# Reshaping a nanobody against a HicB antitoxin

The starting design is a 117-residue nanobody set against a helical surface and a neighbouring strand of its target, a HicB family antitoxin from a type II toxin-antitoxin system of Peptostreptococcus. Nothing here is measured: all structures and effects on binding are computed predictions.

Target sequence: MLNTPYAIAIKEVEGKYHVHIPDFDIATQVDDVDQAIKMGKHMTQIMMAHYREEGKNLPEPFSTDIKVGDYDAVFSI

Starting design: QVQLAESGGGLVQPGGSLRLSCSASGGTSLPDYMGWYRQAPGKQRELVASIFDINRVYTNYADSVKGRFTISRDNVEKRVYLEMNNLKPEDTAVYYCNAKDPDGEYWGQGTQVTVSS

Numbering is sequential along each chain and follows no antibody scheme. Of the binder's three loops, CDR2 lies across target residues Phe24 to Thr28 and the helical Met43, Ile46, Met47 and His50. CDR1 and CDR3 together cover target Lys38, Met39, His42 and Ile46, while the framework reaches target His50, Glu53 and Glu54.

## 1. Asp32 to Asn

In CDR1, binder Asp32 rests against target His42 and hydrogen-bonds to it. What's the likely effect of swapping it for Asn?

Prediction: Likely a loss in binding relative to the starting design. The variant cannot be placed reliably on the target. Asn keeps the shape but removes the negative charge, which may matter in this setting.

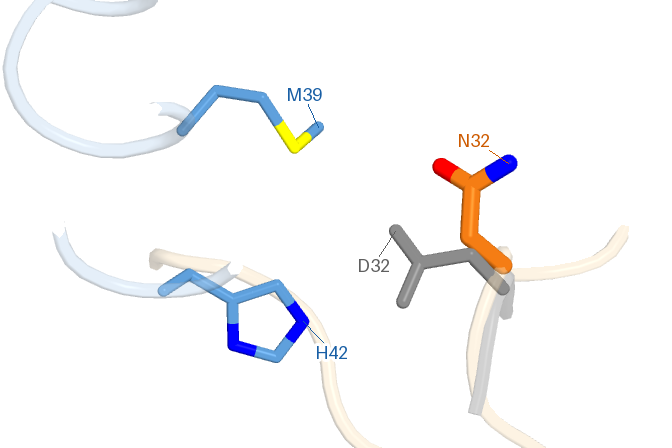
Asp32 to Asn, with the old side chain gray, the new one orange, and target Met39 and His42 blue. Only one of the repeated predictions is pictured each time, with dashes for its possible hydrogen bonds; the text follows the consensus of the predictions, so the two can differ.

## 2. Phe52 to Ile

Binder Phe52, in CDR2, sits on target Met43, Ile46 and Met47. Is the Ile variant worse at binding than the starting design?

Prediction: No, it is better, and it becomes the best design so far. Ile52 meets target Ile46 and His50. Binder Tyr33 and Ser50 gain hydrogen bonds to target Glu53, which binder Asn60 now also touches. The smaller, branched side chain may let its neighbours settle closer to the helix.

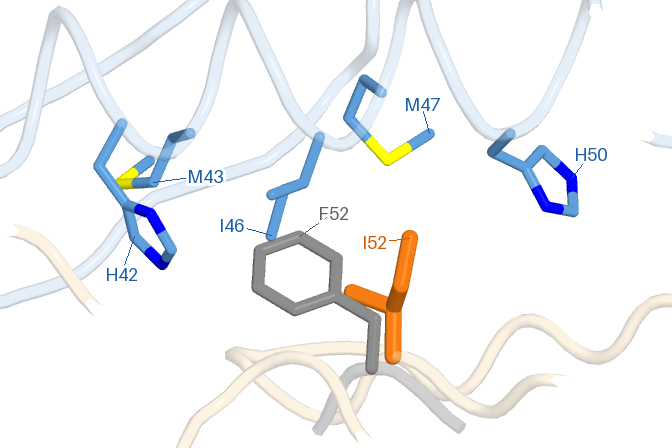
Phe52 to Ile, beside target His42, Met43, Ile46, Met47 and His50.

## 3. Ile52 to Leu and Lys100 to His

Binder Ile52 touches target Ile46 and His50, and Lys100, in CDR3, leans on the same Ile46. Should this pair of swaps be avoided?

Prediction: Yes, binding is expected to drop sharply. No trustworthy bound arrangement emerges. Both swaps alter side chains around target Ile46, which may spoil the fit there, but their effects cannot be separated.

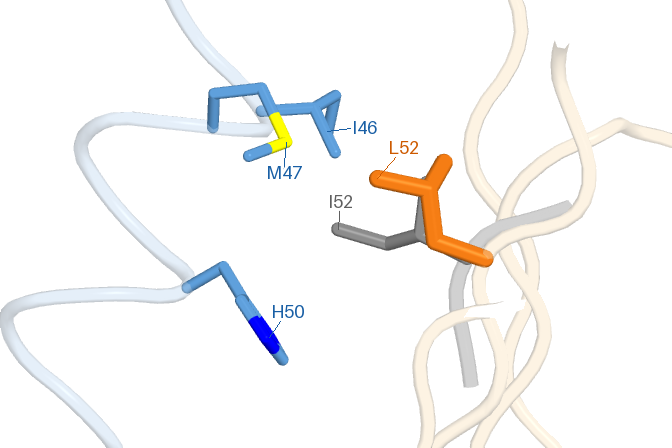
Ile52 to Leu, beside target Ile46, Met47 and His50.

## 4. Asn55 to Thr

Binder Asn55, in CDR2, lies against target Ile26 and Ala27 and hydrogen-bonds to the Ala27 backbone. Weaker or stronger: the binder with Thr here?

Prediction: Neither, so Asn55 stays. Thr keeps the hydrogen bond and the Ile26 contact. Binder Ile54 gains contact with target Ile26 and Ile46, and binder Arg56 bonds to the backbone of target Asp25. Either small polar residue seems able to serve this strand.

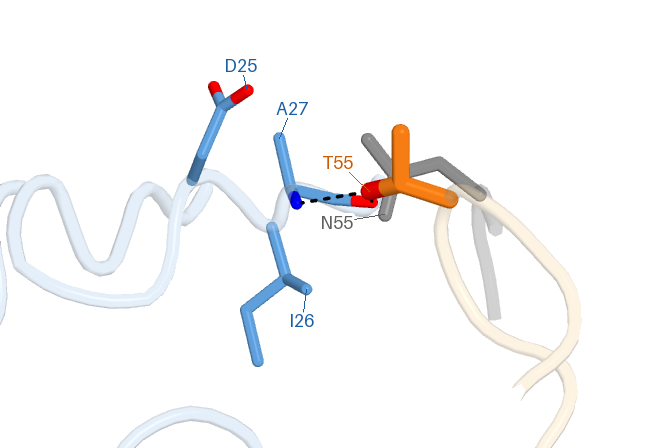
Asn55 to Thr, beside target Asp25, Ile26 and Ala27.

## 5. Lys100 to Asn

Binder Lys100 lies against target Ile46. Would you expect a swap to Asn to loosen the binder's hold?

Prediction: Yes, the modelled hold loosens. Asn100 only grazes target His42, and the Ile46 contact is gone. Lysine's long hydrocarbon stem probably covers that nonpolar residue in a way that a short amide cannot.

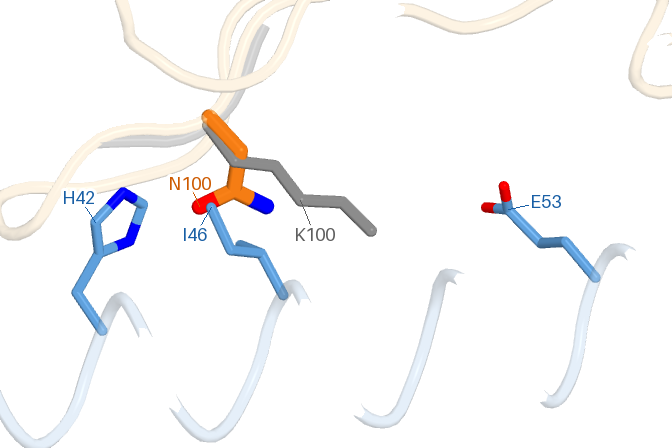
Lys100 to Asn, beside target His42, Ile46 and Glu53.

## 6. Asp101 to Asn

Binder Asp101, in CDR3, just brushes target His42. Up, down, or flat: binding after a swap to Asn?

Prediction: Flat, and the swap is not kept. Asn101 makes the same faint contact, suggesting that the negative charge here contributes little.

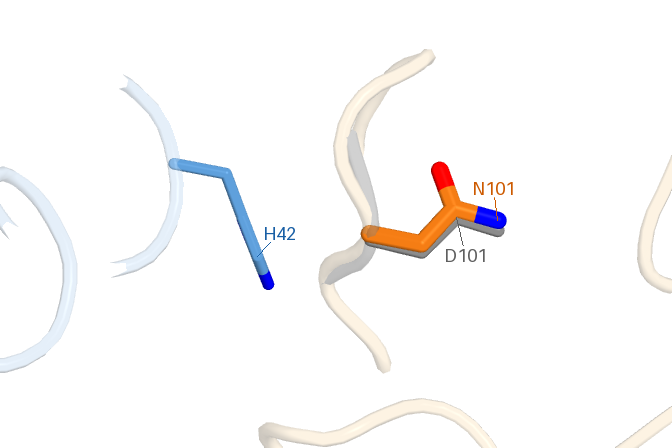
Asp101 to Asn, beside target His42.

## 7. Pro102 to Gly

Binder Pro102, in CDR3, nestles against target Lys38, Met39 and His42. What's the likely effect of replacing it with Gly?

Prediction: Likely a large loss in binding. The variant has no dependable placement, so its contacts are unknown. Gly removes both proline's nonpolar ring and its restraint on the backbone, and either loss could unsettle the loop.

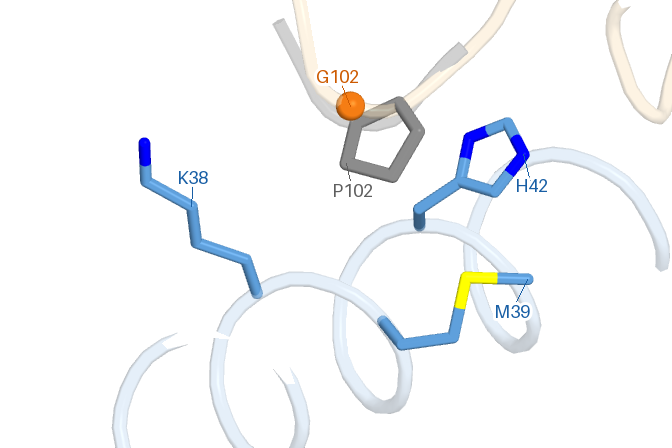
Pro102 to Gly, overlaid on the earlier design's pose, with target Lys38, Met39 and His42.

## 8. Ile54 to Leu and Asp101 to Glu

Binder Ile54, in CDR2, contacts target Met43, while binder Asp101 skims target His42. Is the double variant worse at binding than the best design so far?

Prediction: Yes, it is worse. Leu54 reaches target Ile26 as well as Met43, and Glu101 stays peripheral. New hydrogen bonds join binder Asn55 to the target's Asp25 backbone, and the binder's Lys100 backbone to target His42. However, binder Asp32 loses its bond to His42, and binder Asn60 its bonds to target His50. These losses may outweigh the gains, though neither swap can be singled out.

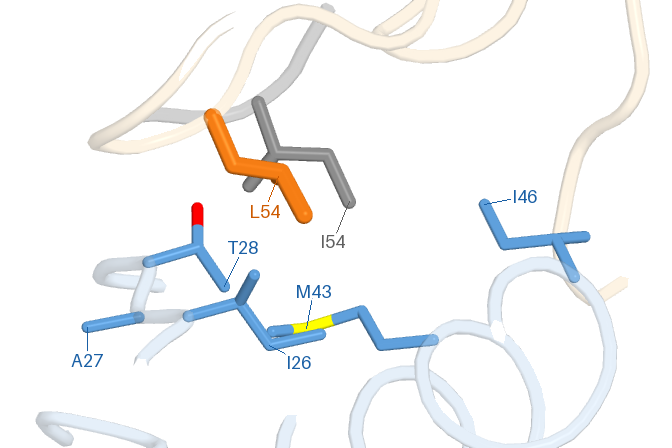
Ile54 to Leu, beside target Ile26, Ala27, Thr28, Met43 and Ile46.

## 9. Ile52 to Leu and Asp103 to Glu

Binder Ile52 sits against target Ile46 and His50, and Asp103, in CDR3, forms a salt bridge with target Lys38. Should this combination be avoided?

Prediction: Yes, computed binding drops. Glu103 keeps the salt bridge, but Leu52 retains only Ile46. Binder Asn60 trades its hydrogen bonds to target His50 for one to the Glu53 backbone, and target Ile26 meets binder Ile54 instead of Tyr58. Poorer contact around His50 is a plausible cause, although Leu52 is not tested alone.

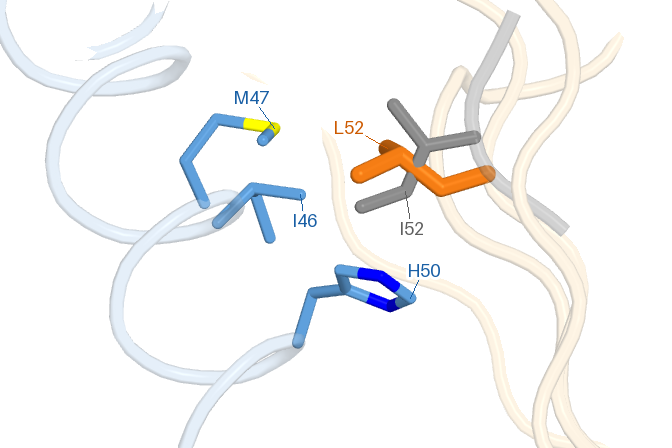
Ile52 to Leu, with target Ile46, Met47 and His50.

## 10. Arg56 to Asn

Binder Arg56, in CDR2, forms a salt bridge with target Asp25. Weaker or stronger: the binder with Asn in its place?

Prediction: Neither, and Arg56 remains. Asn56 hardly reaches Asp25, so the salt bridge appears dispensable, perhaps because water competes well for both charges.

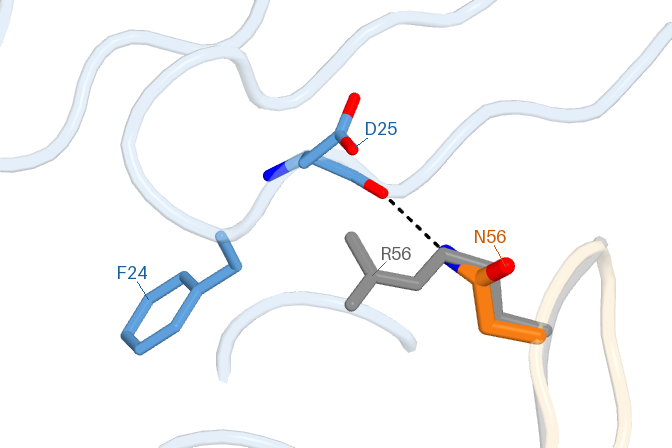
Arg56 to Asn, beside target Phe24 and Asp25.

## 11. Ile52 to Met

Binder Ile52 presses its branched side chain against target Ile46 and His50. Would you expect Met to loosen the hold?

Prediction: Yes, it is expected to loosen. Met52 touches both residues, and binder Ile54 gains target Ile26 and Ile46. Along the target strand, however, Ala27 loses its packing with binder Asn55, Asp25 its salt bridge with binder Arg56, and Ile26 its contact with binder Tyr58. The longer side chain may nudge CDR2 out of position.

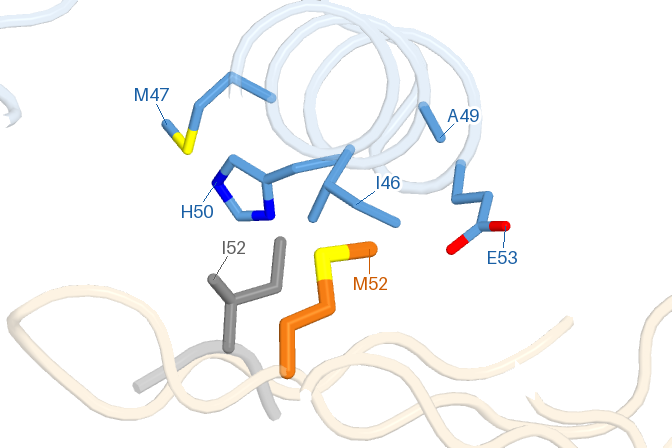
Ile52 to Met, beside target Ile46, Met47, Ala49, His50 and Glu53.

## 12. Arg56 to Lys

Binder Arg56 pairs its positive charge with target Asp25. Up, down, or flat: binding after a swap to Lys?

Prediction: Flat, so the best design so far is unchanged. Lys56 keeps the salt bridge and adds a hydrogen bond to the Asp25 backbone, while binder Asn60 loses its bonds to target His50. With Asn also tolerated, position 56 seems permissive.

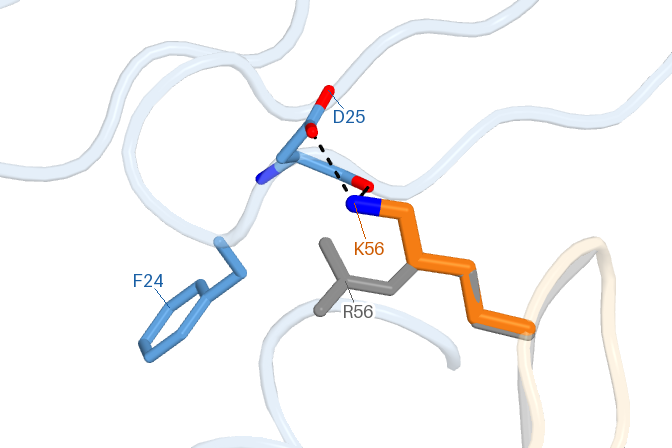
Arg56 to Lys, beside target Phe24 and Asp25.

## 13. Ile52 to Leu and Tyr58 to Pro

Binder Ile52 contacts target Ile46 and His50. Tyr58, also in CDR2, spans target Ile26, Met47 and His50 and hydrogen-bonds to the Phe24 backbone. What's the likely effect of swapping both?

Prediction: Likely a large loss in binding. No convincing complex forms in the model. Pro removes an aromatic ring and a backbone hydrogen-bond donor, which could disrupt CDR2, but Leu52 may share the responsibility.

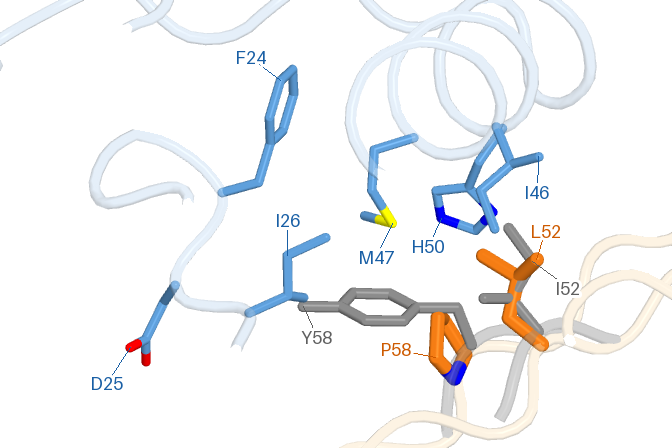
Tyr58 to Pro and Ile52 to Leu, overlaid on the earlier design's pose, with target Phe24, Ile26, Ile46, Met47 and His50.

## 14. Ile52 to Tyr

Binder Ile52 faces the target helix at Ile46 and His50. Is the Tyr variant worse at binding than the best design so far?

Prediction: Yes, it is far worse. Its position on the target is too uncertain to read contacts from. A bulky ring with a polar tip probably fits poorly here, consistent with the predicted preference for Ile over Phe.

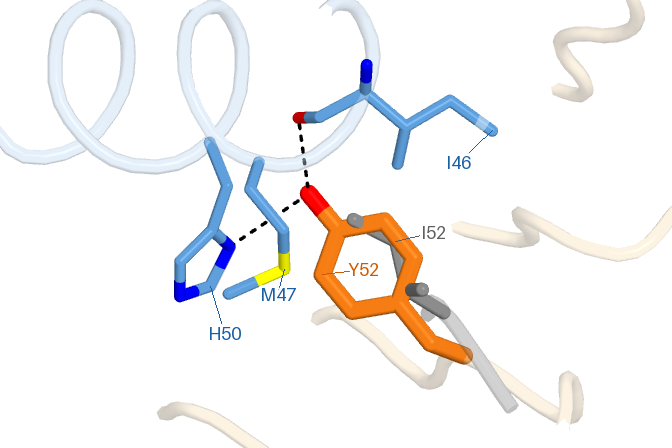
Ile52 to Tyr, beside target Ile46, Met47 and His50.

## 15. Tyr58 to Phe

Binder Tyr58 lies on target Ile26, Met47 and His50 and hydrogen-bonds to the Phe24 backbone. Should a swap to Phe be avoided?

Prediction: No, it boosts computed binding, and Phe58 joins Ile52 in the best design so far. The ring keeps its packing partners without the hydrogen bond, and binder Arg56 gains a bond to the backbone of target Asp25. The hydroxyl may have cost more to pull out of water than its bond repaid.

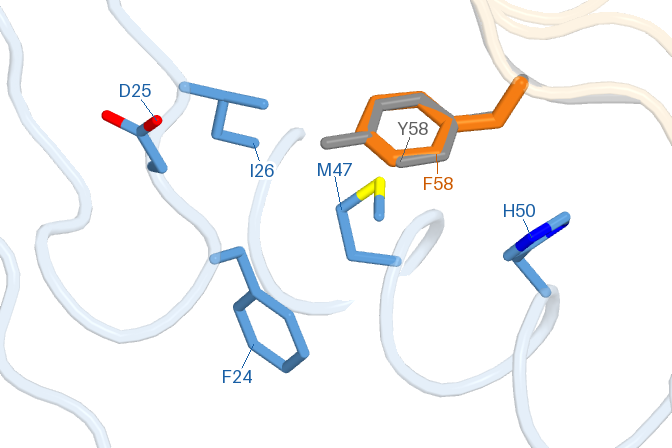
Tyr58 to Phe, beside target Phe24, Asp25, Ile26, Met47 and His50.

## 16. Asp32 to Asn and Asp101 to His

Binder Asp32 hydrogen-bonds to target His42, which binder Asp101 only brushes. Would you expect these swaps together to loosen the hold?

Prediction: No, the modelled hold tightens, and both are carried forward. Asn32 lightly touches target Met39, His42 and Ile46, and His101 grazes His42. The binder's Lys100 backbone gains a hydrogen bond to His42, and binder Ile54 reaches target Ile26.

Those last contacts also appear in step 8, so they do not fully explain the gain. Since Asn32 alone is a predicted loss in step 1, its effect may depend on His101 or on the swaps kept since then. Neither new residue can take sole credit.

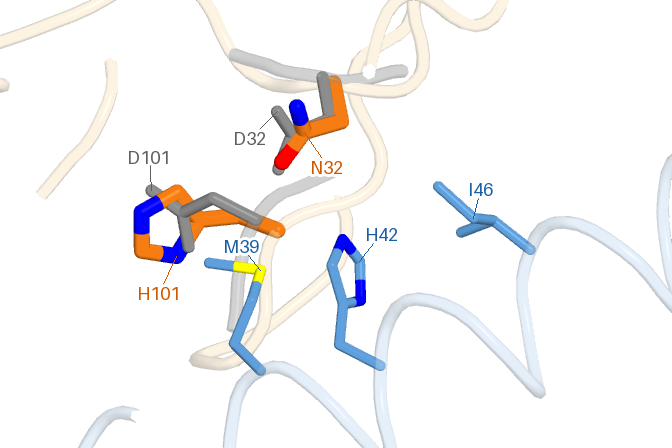
Asp32 to Asn and Asp101 to His, beside target Met39, His42 and Ile46.

## 17. Lys100 to Arg

Binder Lys100 now rests on target Ile46 and bonds through its backbone to target His42. Up, down, or flat: binding after a swap to Arg?

Prediction: Flat, so Lys100 stays. Arg100 keeps the backbone bond and exchanges the Ile46 contact for a salt bridge with target Glu53. That may be an even trade, whereas the shorter Asn gains little in return.

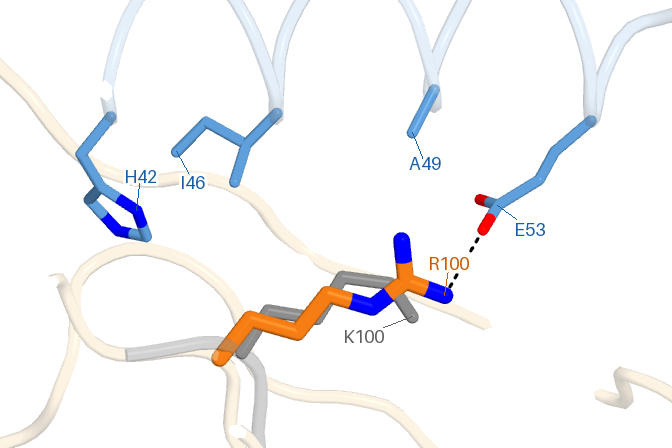
Lys100 to Arg, beside target His42, Ile46, Ala49 and Glu53.

## Which design comes out best?

The overall best is the design from step 16, carrying Asp32 to Asn, Phe52 to Ile, Tyr58 to Phe and Asp101 to His. It is predicted to bind far better than the starting design, with moderate confidence in the modelled interface.

Final design: QVQLAESGGGLVQPGGSLRLSCSASGGTSLPNYMGWYRQAPGKQRELVASIIDINRVFTNYADSVKGRFTISRDNVEKRVYLEMNNLKPEDTAVYYCNAKHPDGEYWGQGTQVTVSS

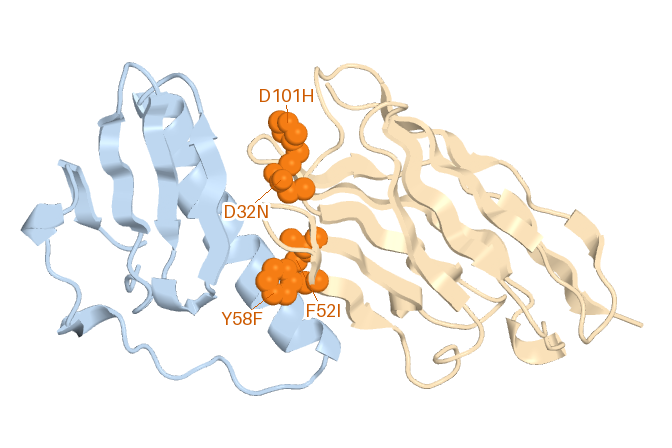
The final complex, with the target pale blue, the binder pale orange, and side chains that differ from the start as orange spheres.

## What does this target want from a binder?

The predictions favor a nonpolar CDR2 core over target Ile26, Met43, Ile46, Met47 and His50, built from binder Ile52, Ile54 and Phe58. Shape appears decisive at position 52, where Ile outperforms Phe, Met and Tyr. At position 58, a plain aromatic ring does better than one bearing a hydroxyl.

In CDR3, they favor Pro102 against target Lys38 and His42, and a long side chain, Lys or Arg, at position 100. Around this core, binder Tyr33 and Ser50 hydrogen-bond to target Glu53, binder Asn55 and Asn60 bond to the target backbone, and binder Asp103 pairs with target Lys38. Binder positions 55, 56 and 101 tolerate the single polar swaps tried, while Asn32 and His101 are supported only as a pair.

The predictions argue against bulky or long side chains at binder position 52, Gly at 102 and Asn at 100. They also disfavor Leu54 with Glu101, and Leu52 with His100, Glu103 or Pro58, although the individual effects within those pairs remain unresolved.